# Side-chain replacements in a nanobody against a tail assembly chaperone

The target is a tail assembly chaperone from Roseobacteraceae, possibly a single domain of it: MDLNQLDMAEYAAAGAVLEVRHPATDEILMGDDKKPMTITLLGADSPAFKRAVQDIQAANQKRKNVSPAEQERNTVNALARATVGWSDNWTWDGQPFPYSPENCRRLYSERPWTRTQVDEFIADRANFFVKA

The starting nanobody, numbered sequentially along its chain: QVQLQESGGGLVQAGGSLRLSCAASGRTSNLKAMGWFRQAPGKEREFVAAVRLSNGRTYNADSVKGRFTISRDNAKNTVSLQMNSLKPEDTAVYYCAASQFSAFIAELFQYWGQGTQVTVSS

Predicted starting complex, target first:
């Protein structure tokens, strides 16, 4: 095994696609187009995500206490910085819900089960390693 | 804000066992991972074992696989590390750590205990 092939930061930065699942049934969610609803993500080893968490830790260093609301916002913001986009078939209140950084933070804040799947997906290096 | 308190360290002969415990207190509801890291003198801190709090899945470093078992106390936000078949090279300060994220990467852990010394004599 050549160690150049095991640069996990490079694989994490290349990204991978999560097929989002229903929080109760575990079935893959489908849009109105009958295609999977997906989120494109960077892995936890990626420089972008590591910087996001380091920024949180640096800001917290100057504060002795972080409120629960701040802690939640920090989690949402870090996972949003690992998010590159999602499929074109998302809807909310009957309206198209396209990817944007603001919509991403809204999704992860108002539907916490989504960010739970994102967090677990980016933590698993196998999701980002391309096998031969 | 989360505080972590380790207990259970000490001196043991090679081949012996120790059980470390770590209690988390404060705002623990947002924690996604808890685990153990260790640092021997002159070496970098290394991952030992961790558990994902969402699903109970555990992960052990290769160096301790089969010898150490991490478990979560179902009553509290407490994790324990059962260390069997201890070797002198397991001598280190063991740190409990916790994270808002599920990845077992040291840079991503925000909360750390003060550490507990484990010394394994030959």
């Amino acid at each position: 095994m050549d160690l150049n092939q095991l640069d996990m930061a490079e694989y994490a930065a290349a990204g991978a696609v999560l097929e989002v699942r229903h929080p109760a049934t575990d079935e893959i969610l489908m849009g109105d187009d009958k295609k999977p609803m997906t989120i494109t993500l960077l892995g936890a080893d990626s420089p972008a995500f590591k910087r996001a968490v380091q920024d949180i830790q640096a800001a917290n260093q100057k504060r002795k206490n972080v409120s629960p609301a701040e802690q939640e916002r920090n989690t949402v913001n870090a996972l949003a910085r690992a998010t590159v986009g999602w499929s074109d078939n998302w809807t909310w209140d009957g309206q198209p819900f396209p990817y944007s950084p603001e919509n991403c933070r809204r999704l992860y804040s108002e539907r916490p089960w989504t960010r739970t799947q994102v967090d677990e997906f980016i933590a698993d290096r196998a999701n980002f390693f391309v096998k031969a | 804000q989360v505080q972590l308190q380790e207990s259970g360290g000490g001196l043991v002969q090679a081949g012996g066992s120790l059980r470390l415990s770590c209690a988390a207190s404060g705002r623990t509801s947002n924690l996604k991972a808890m685990g153990w890291f260790r640092q021997a003198p002159g070496k970098e801190r290394e991952f030992v074992a961790a558990v994902r709090l969402s699903n109970g899945r555990t992960y052990n470093a290769d160096s301790v696989k089969g010898r150490f078992t991490i478990s979560r106390d179902n009553a509290k936000n407490t994790v324990s590390l059962q260390m069997n078949s201890l070797k002198p090279e397991d001598t280190a300060v063991y740190y409990c750590a916790a994270s808002q994220f599920s990845a077992f990467i040291a840079e991503l852990f925000q909360y750390w205990g003060q550490g507990t010394q484990v010394t394994v004599s030959s």

All structures and binding outcomes here are computed predictions, and none has been tested by experiment.

## N30Y

Asn30, in the binder's CDR1, hydrogen-bonds to target Gln71. With tyrosine in its place, the predicted hold on the target is tighter. Tyr30 lies against the same glutamine, which suggests that covering Gln71 is worth more than a hydrogen bond that water could also supply. N30Y is carried forward in the running best.

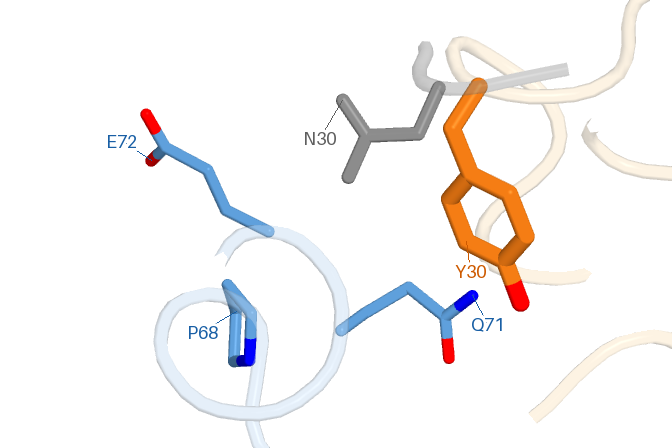
N30Y, with the old side chain in gray, the new one in orange, and target Pro68, Gln71 and Glu72 in blue. Throughout, dashed lines are the polar contacts of just the one model drawn; the discussion ignores those that don't recur across predictions.

## A103L

In CDR3, binder Ala103 rests against target Ala123. The A103L variant shows far poorer predicted binding and is dropped. The nanobody cannot be placed on the target with confidence, so there are no new contacts to inspect. My guess is that the space suits a methyl group and cannot take a branched leucine.

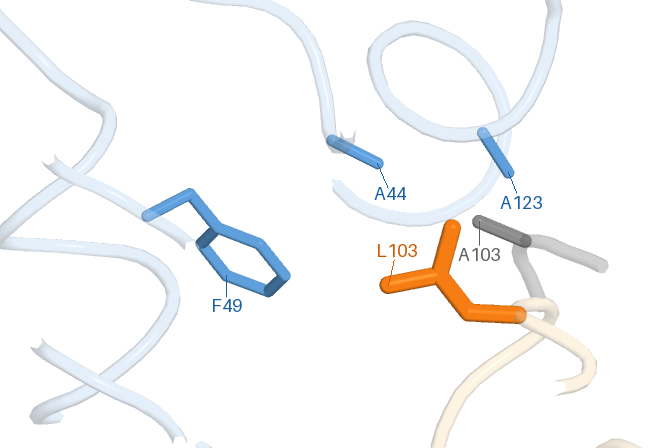
A103L beside target Ala44, Phe49 and Ala123.

## R57V

Valine replaces Arg57 of the binder's CDR2, which only grazes target Asp124. This variant is predicted to perform on par with the running best. Val57 makes no lasting contact with the target, so the arginine apparently contributes little at this stage. With nothing gained, Arg57 stays.

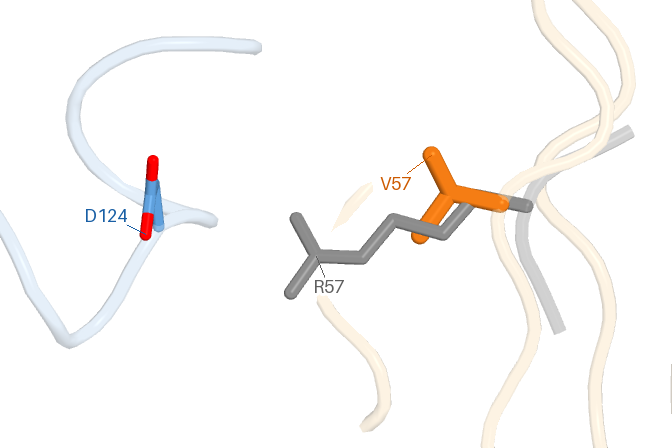
R57V near target Asp124.

## R27W

Binder Arg27, in CDR1, leans on target Pro68 and is replaced by tryptophan. In a word, the prediction for R27W is better. Trp27 keeps the same partner, and a flat indole probably fits the proline ring more snugly than a flexible, charged chain does. R27W joins N30Y in the running best.

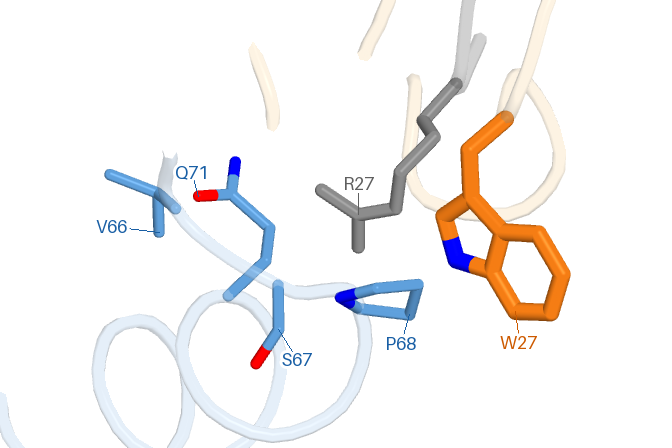
R27W with target Val66, Ser67, Pro68 and Gln71.

## F101W

Phe101 of the binder's CDR3 sits in a largely hydrophobic patch formed by target Phe49, Val53, Thr75, Ala78 and Leu79. Enlarging it to tryptophan leaves the modelled hold neither tighter nor looser. Trp101 touches the same residues, while binder Gln110 loses contact with target Gln57. The patch seems to accept the larger ring without rewarding it, and Phe101 is retained.

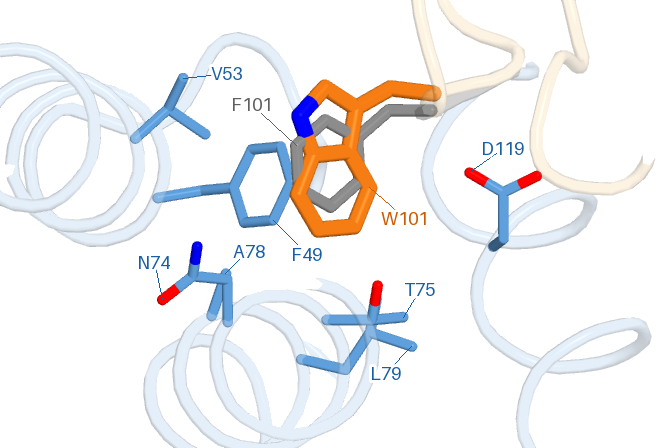
F101W among target Phe49, Val53, Asn74, Thr75, Ala78, Leu79 and Asp119.

## Y30R

Binder Tyr30, lying against target Gln71, becomes arginine. The variant shows much poorer computed binding. Arg30 forms a salt bridge with target Glu72, but the packing against Gln71 goes, as does a salt bridge that binder Arg57 makes to target Asp124 in the running best. The new charge pair, perhaps weakened by exposure to water, seems a poor substitute for covering Gln71. Tyr30 stays.

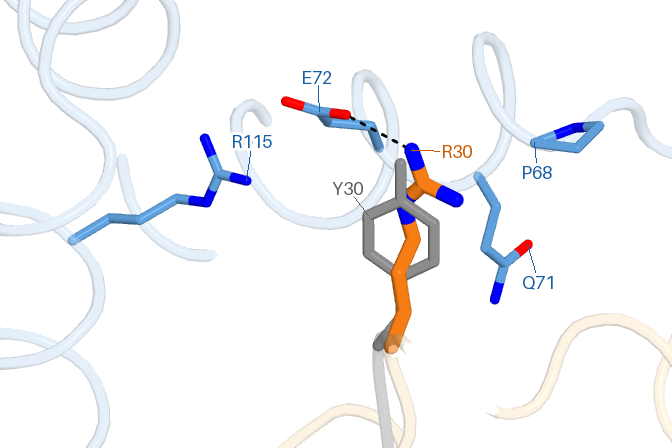
Y30R with target Pro68, Gln71, Glu72 and Arg115.

## F101L

Leucine replaces binder Phe101 in the hydrophobic patch around target Phe49 and Val53. This variant is predicted to perform far worse than the running best and is discarded. No reliable bound arrangement emerges. Since tryptophan is tolerated here, I infer that the patch needs a large, probably aromatic side chain, and that being hydrophobic is not enough.

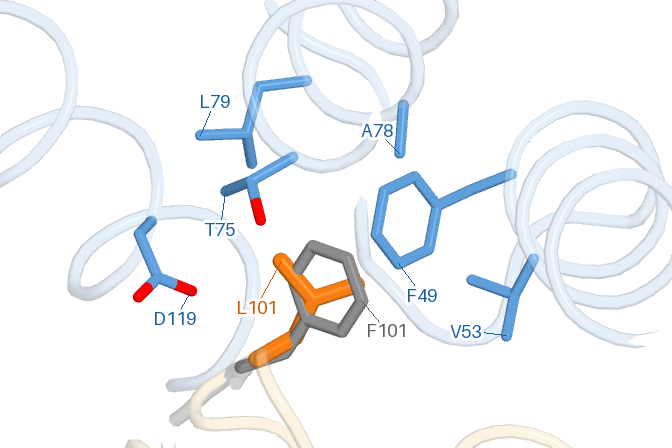
F101L among target Phe49, Val53, Thr75, Ala78, Leu79 and Asp119.

## Y30S

Serine replaces binder Tyr30, removing the ring that covers target Gln71. Summed up in a word, the predicted result is worse. Ser30 hydrogen-bonds to Gln71, much as the original asparagine does in the starting design. This supports the idea that a small polar group offers less here than a broad packing surface, and the tyrosine is kept.

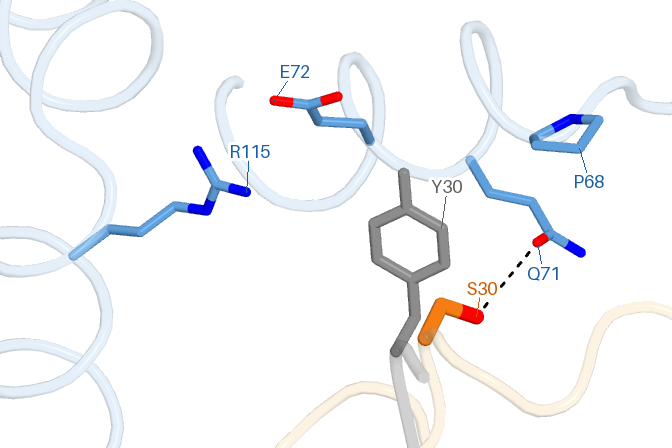
Y30S alongside target Pro68, Gln71, Glu72 and Arg115.

## Y30L

Binder Tyr30, with its contact to target Gln71, is now exchanged for leucine. The expected hold on the target is about the same. Leu30 also packs against Gln71, and binder Gln100 gains a hydrogen bond to that residue's backbone. Position 30 therefore appears to need nonpolar bulk, whether aromatic or aliphatic. The running best keeps Tyr30.

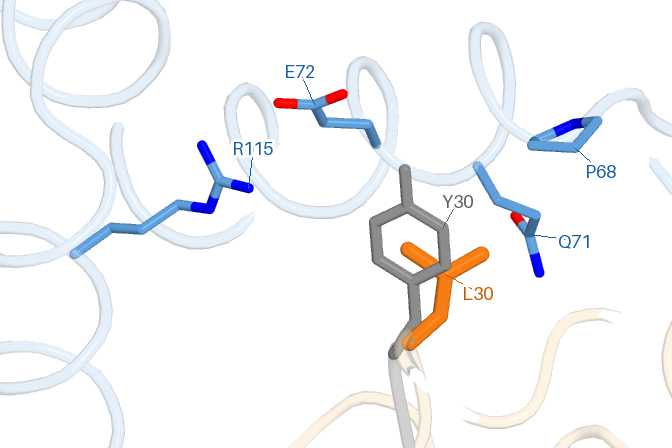
Y30L near target Pro68, Gln71, Glu72 and Arg115.

## F109L

In the running best, CDR3 residue Phe109 only brushes target Gln57. The F109L variant shows essentially unchanged predicted binding. The backbone of Leu109 hydrogen-bonds to Gln57, while binder Glu107 gives up its own backbone bond to Gln57 and gains a salt bridge with target Lys50. Binder Ser102 and Leu108 also pick up packing against target Asp119 and Lys50, respectively. These shifts bring no net benefit, and the ring seems dispensable, but Phe109 remains.

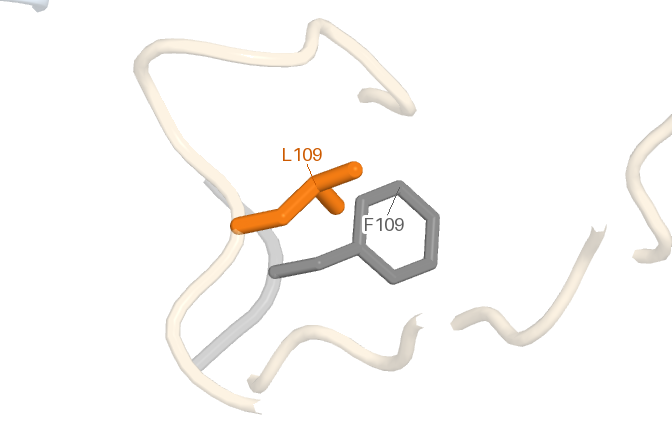
F109L, with no target residue close enough to be drawn.

## F104M

Methionine replaces Phe104 of the binder's CDR3, which makes only glancing contact with target Arg125. The variant is predicted to perform worse than the running best and is not kept. Met104 meets Arg125 just as lightly, while binder Phe101 gains contact with target Ile56 and binder Glu107 pairs with target Lys50. The contacts do not explain the loss, though the ring may help to shape the loop.

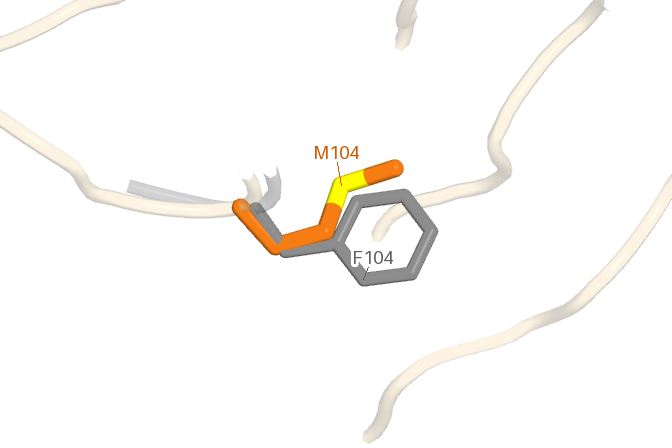
F104M, which has no target residue near enough to show.

## L108F

Binder Leu108, in CDR3, shares target Phe49 and Val53 with binder Phe101, and is replaced by phenylalanine. My one word for the computed outcome would be better. Phe108 keeps both partners and extends to target Lys50, while binder Ser102 gains packing against target Asp119 and Glu120. The ring probably covers more of the hydrophobic surface, including the aliphatic stem of the lysine. L108F is carried forward with R27W and N30Y.

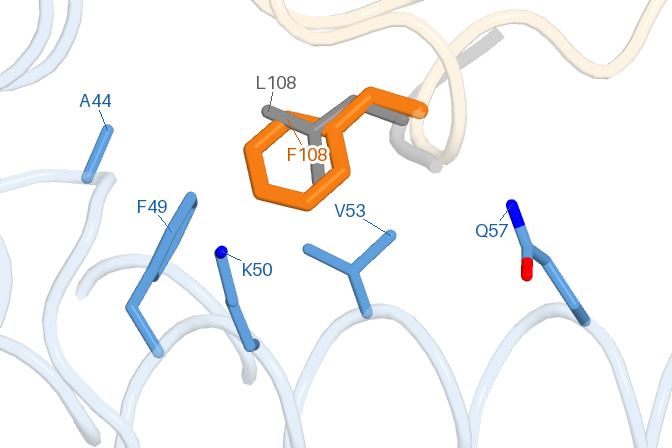
L108F with target Ala44, Phe49, Lys50, Val53 and Gln57.

## S102N

Ser102 of the binder's CDR3 hydrogen-bonds to target Asp119 through both backbone and side chain, and fits against Asp119 and Glu120. With asparagine there, the predicted hold is much looser. Asn102 preserves the bonds to Asp119 but no longer packs against Glu120, which also loses its hydrogen bond from Ser54 in the binder's CDR2. The larger side chain may disturb a close fit, and Ser102 stays.

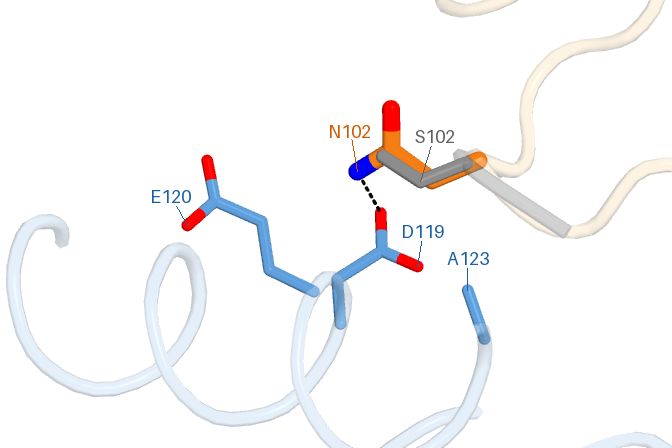
S102N beside target Asp119, Glu120 and Ala123.

## I105S

Binder Ile105, in CDR3, rests on a target loop at Ala44 and Asp45. The I105S variant shows far poorer modelled binding. Ser105 loses that loop and only skims target Arg125. Binder Gln100 gains a hydrogen bond to the backbone of target Gln71, and binder Glu107 and Phe108 gain contact with target Lys50 and Ala44, respectively. None of this appears to make up for the isoleucine's nonpolar bulk, so Ile105 is retained.

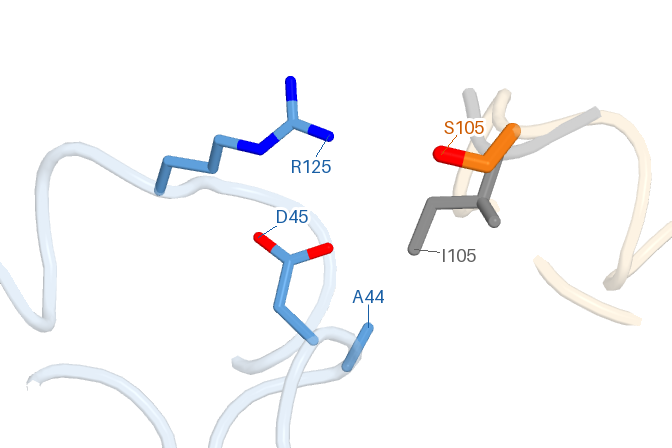
I105S with target Ala44, Asp45 and Arg125.

## Y111F

Tyr111 of the binder's CDR3 hydrogen-bonds to target Gln71, and replacing it with phenylalanine removes just the hydroxyl. The variant is computed to perform about as well as the running best. Phe111 hardly reaches Gln71, which suggests that the lost bond is worth little. Tyr111 is left in place.

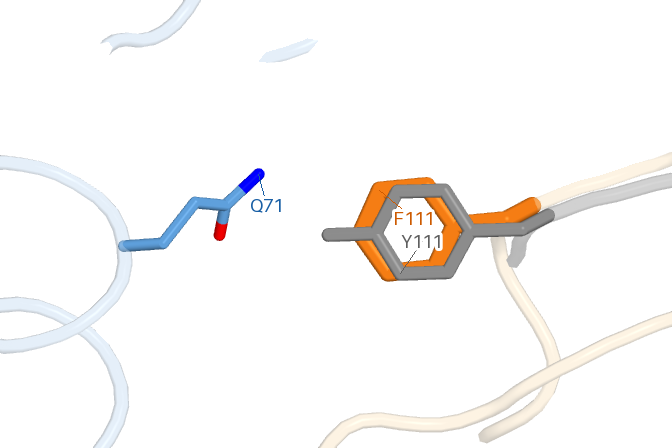
Y111F near target Gln71.

## S102R

Arginine replaces binder Ser102, which bonds to target Asp119 and nestles against it and Glu120. The predicted verdict is worse, by a wide margin. Arg102 keeps the backbone bond and the packing and forms a salt bridge with Asp119, yet the bond from binder Ser54 to target Glu120 is lost again. Complementary charge apparently cannot pay for the extra bulk, and the replacement is dropped.

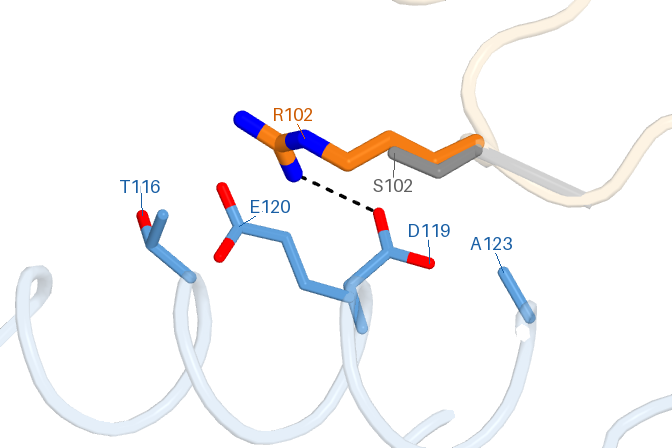
S102R with target Thr116, Asp119, Glu120 and Ala123.

## S102A

Changing binder Ser102 to alanine takes away the hydroxyl that bonds to target Asp119. The modelled hold is neither tighter nor looser. Ala102 retains the backbone bond to Asp119 and still fits against Asp119 and Glu120. Small size thus seems to matter more than the side-chain hydrogen bond. The running best keeps serine.

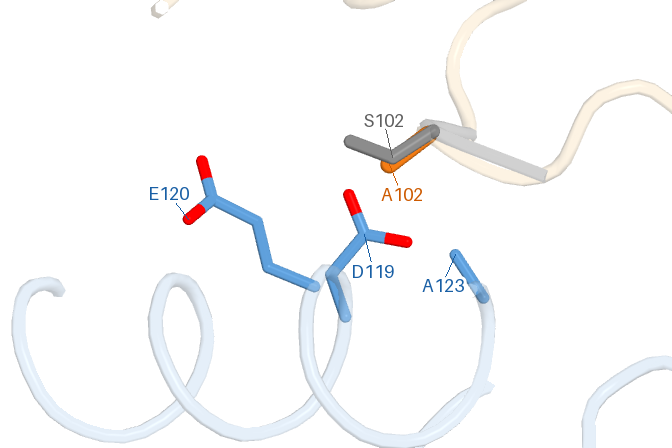
S102A alongside target Asp119, Glu120 and Ala123.

## S102D

Aspartate replaces binder Ser102 where it meets target Asp119 and Glu120. The variant shows much poorer predicted binding and is discarded. No trustworthy placement on the target is found. The likely trouble is that aspartate is both larger than serine and negatively charged, in a confined spot lined with carboxylates.

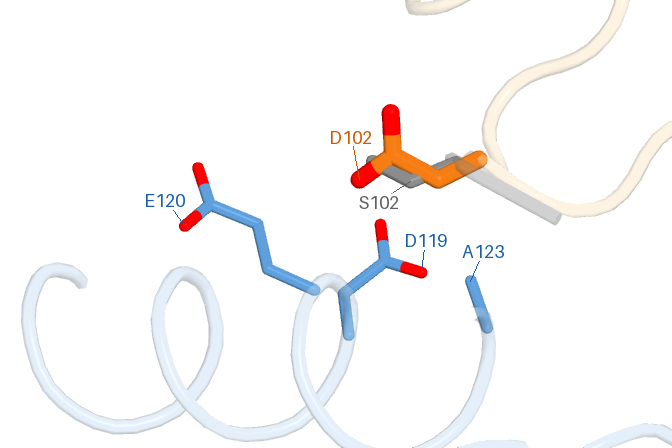
S102D near target Asp119, Glu120 and Ala123.

## The final design: R27W, N30Y and L108F

The best design overall combines R27W, N30Y and L108F. It is predicted to bind far better than the starting nanobody, and its interface is modelled with confidence.

Its sequence is: QVQLQESGGGLVQAGGSLRLSCAASGWTSYLKAMGWFRQAPGKEREFVAAVRLSNGRTYNADSVKGRFTISRDNAKNTVSLQMNSLKPEDTAVYYCAASQFSAFIAEFFQYWGQGTQVTVSS

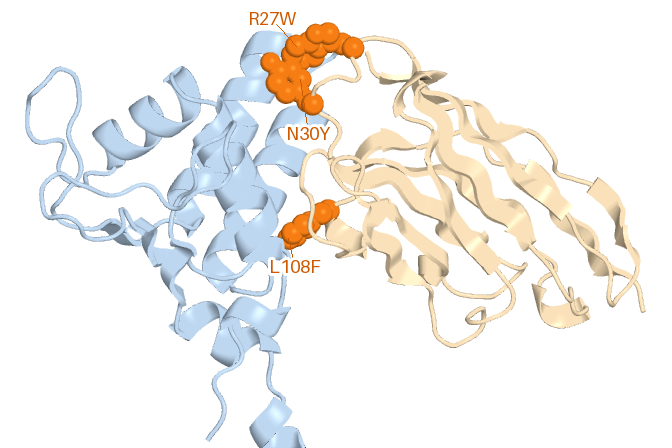
The whole final complex, with the target in pale blue, the binder in pale orange and the side chains that differ from the start as orange spheres.

## What this target wants from a binder

The predictions favor aromatic rings from CDR3 over the helical patch around target Phe49 and Val53. Binder position 101 takes phenylalanine or tryptophan, and position 108 does better with phenylalanine than with leucine. Ile105 supplies nonpolar bulk against target Ala44 and Asp45, and Phe104 is worth keeping despite its slight contact.

In CDR1, they favor broad packing surfaces over target Pro68 and Gln71: tryptophan at binder position 27, and tyrosine or leucine at 30. Facing target Asp119, Glu120 and Ala123, they favor small side chains: serine or alanine at binder position 102, whose backbone bonds to Asp119, and alanine at 103. The bond from binder Ser54 to target Glu120 may also be worth protecting. Binder positions 57, 109 and 111 each tolerate the one replacement tried.

The changes to avoid in the binder, according to these predictions, are added bulk at 102 or 103, leucine at 101, serine at 105, and small polar residues or arginine at 30. A new salt bridge rescues neither position 30 nor position 102, so close fit and nonpolar coverage look like better guides to this surface than charge pairing.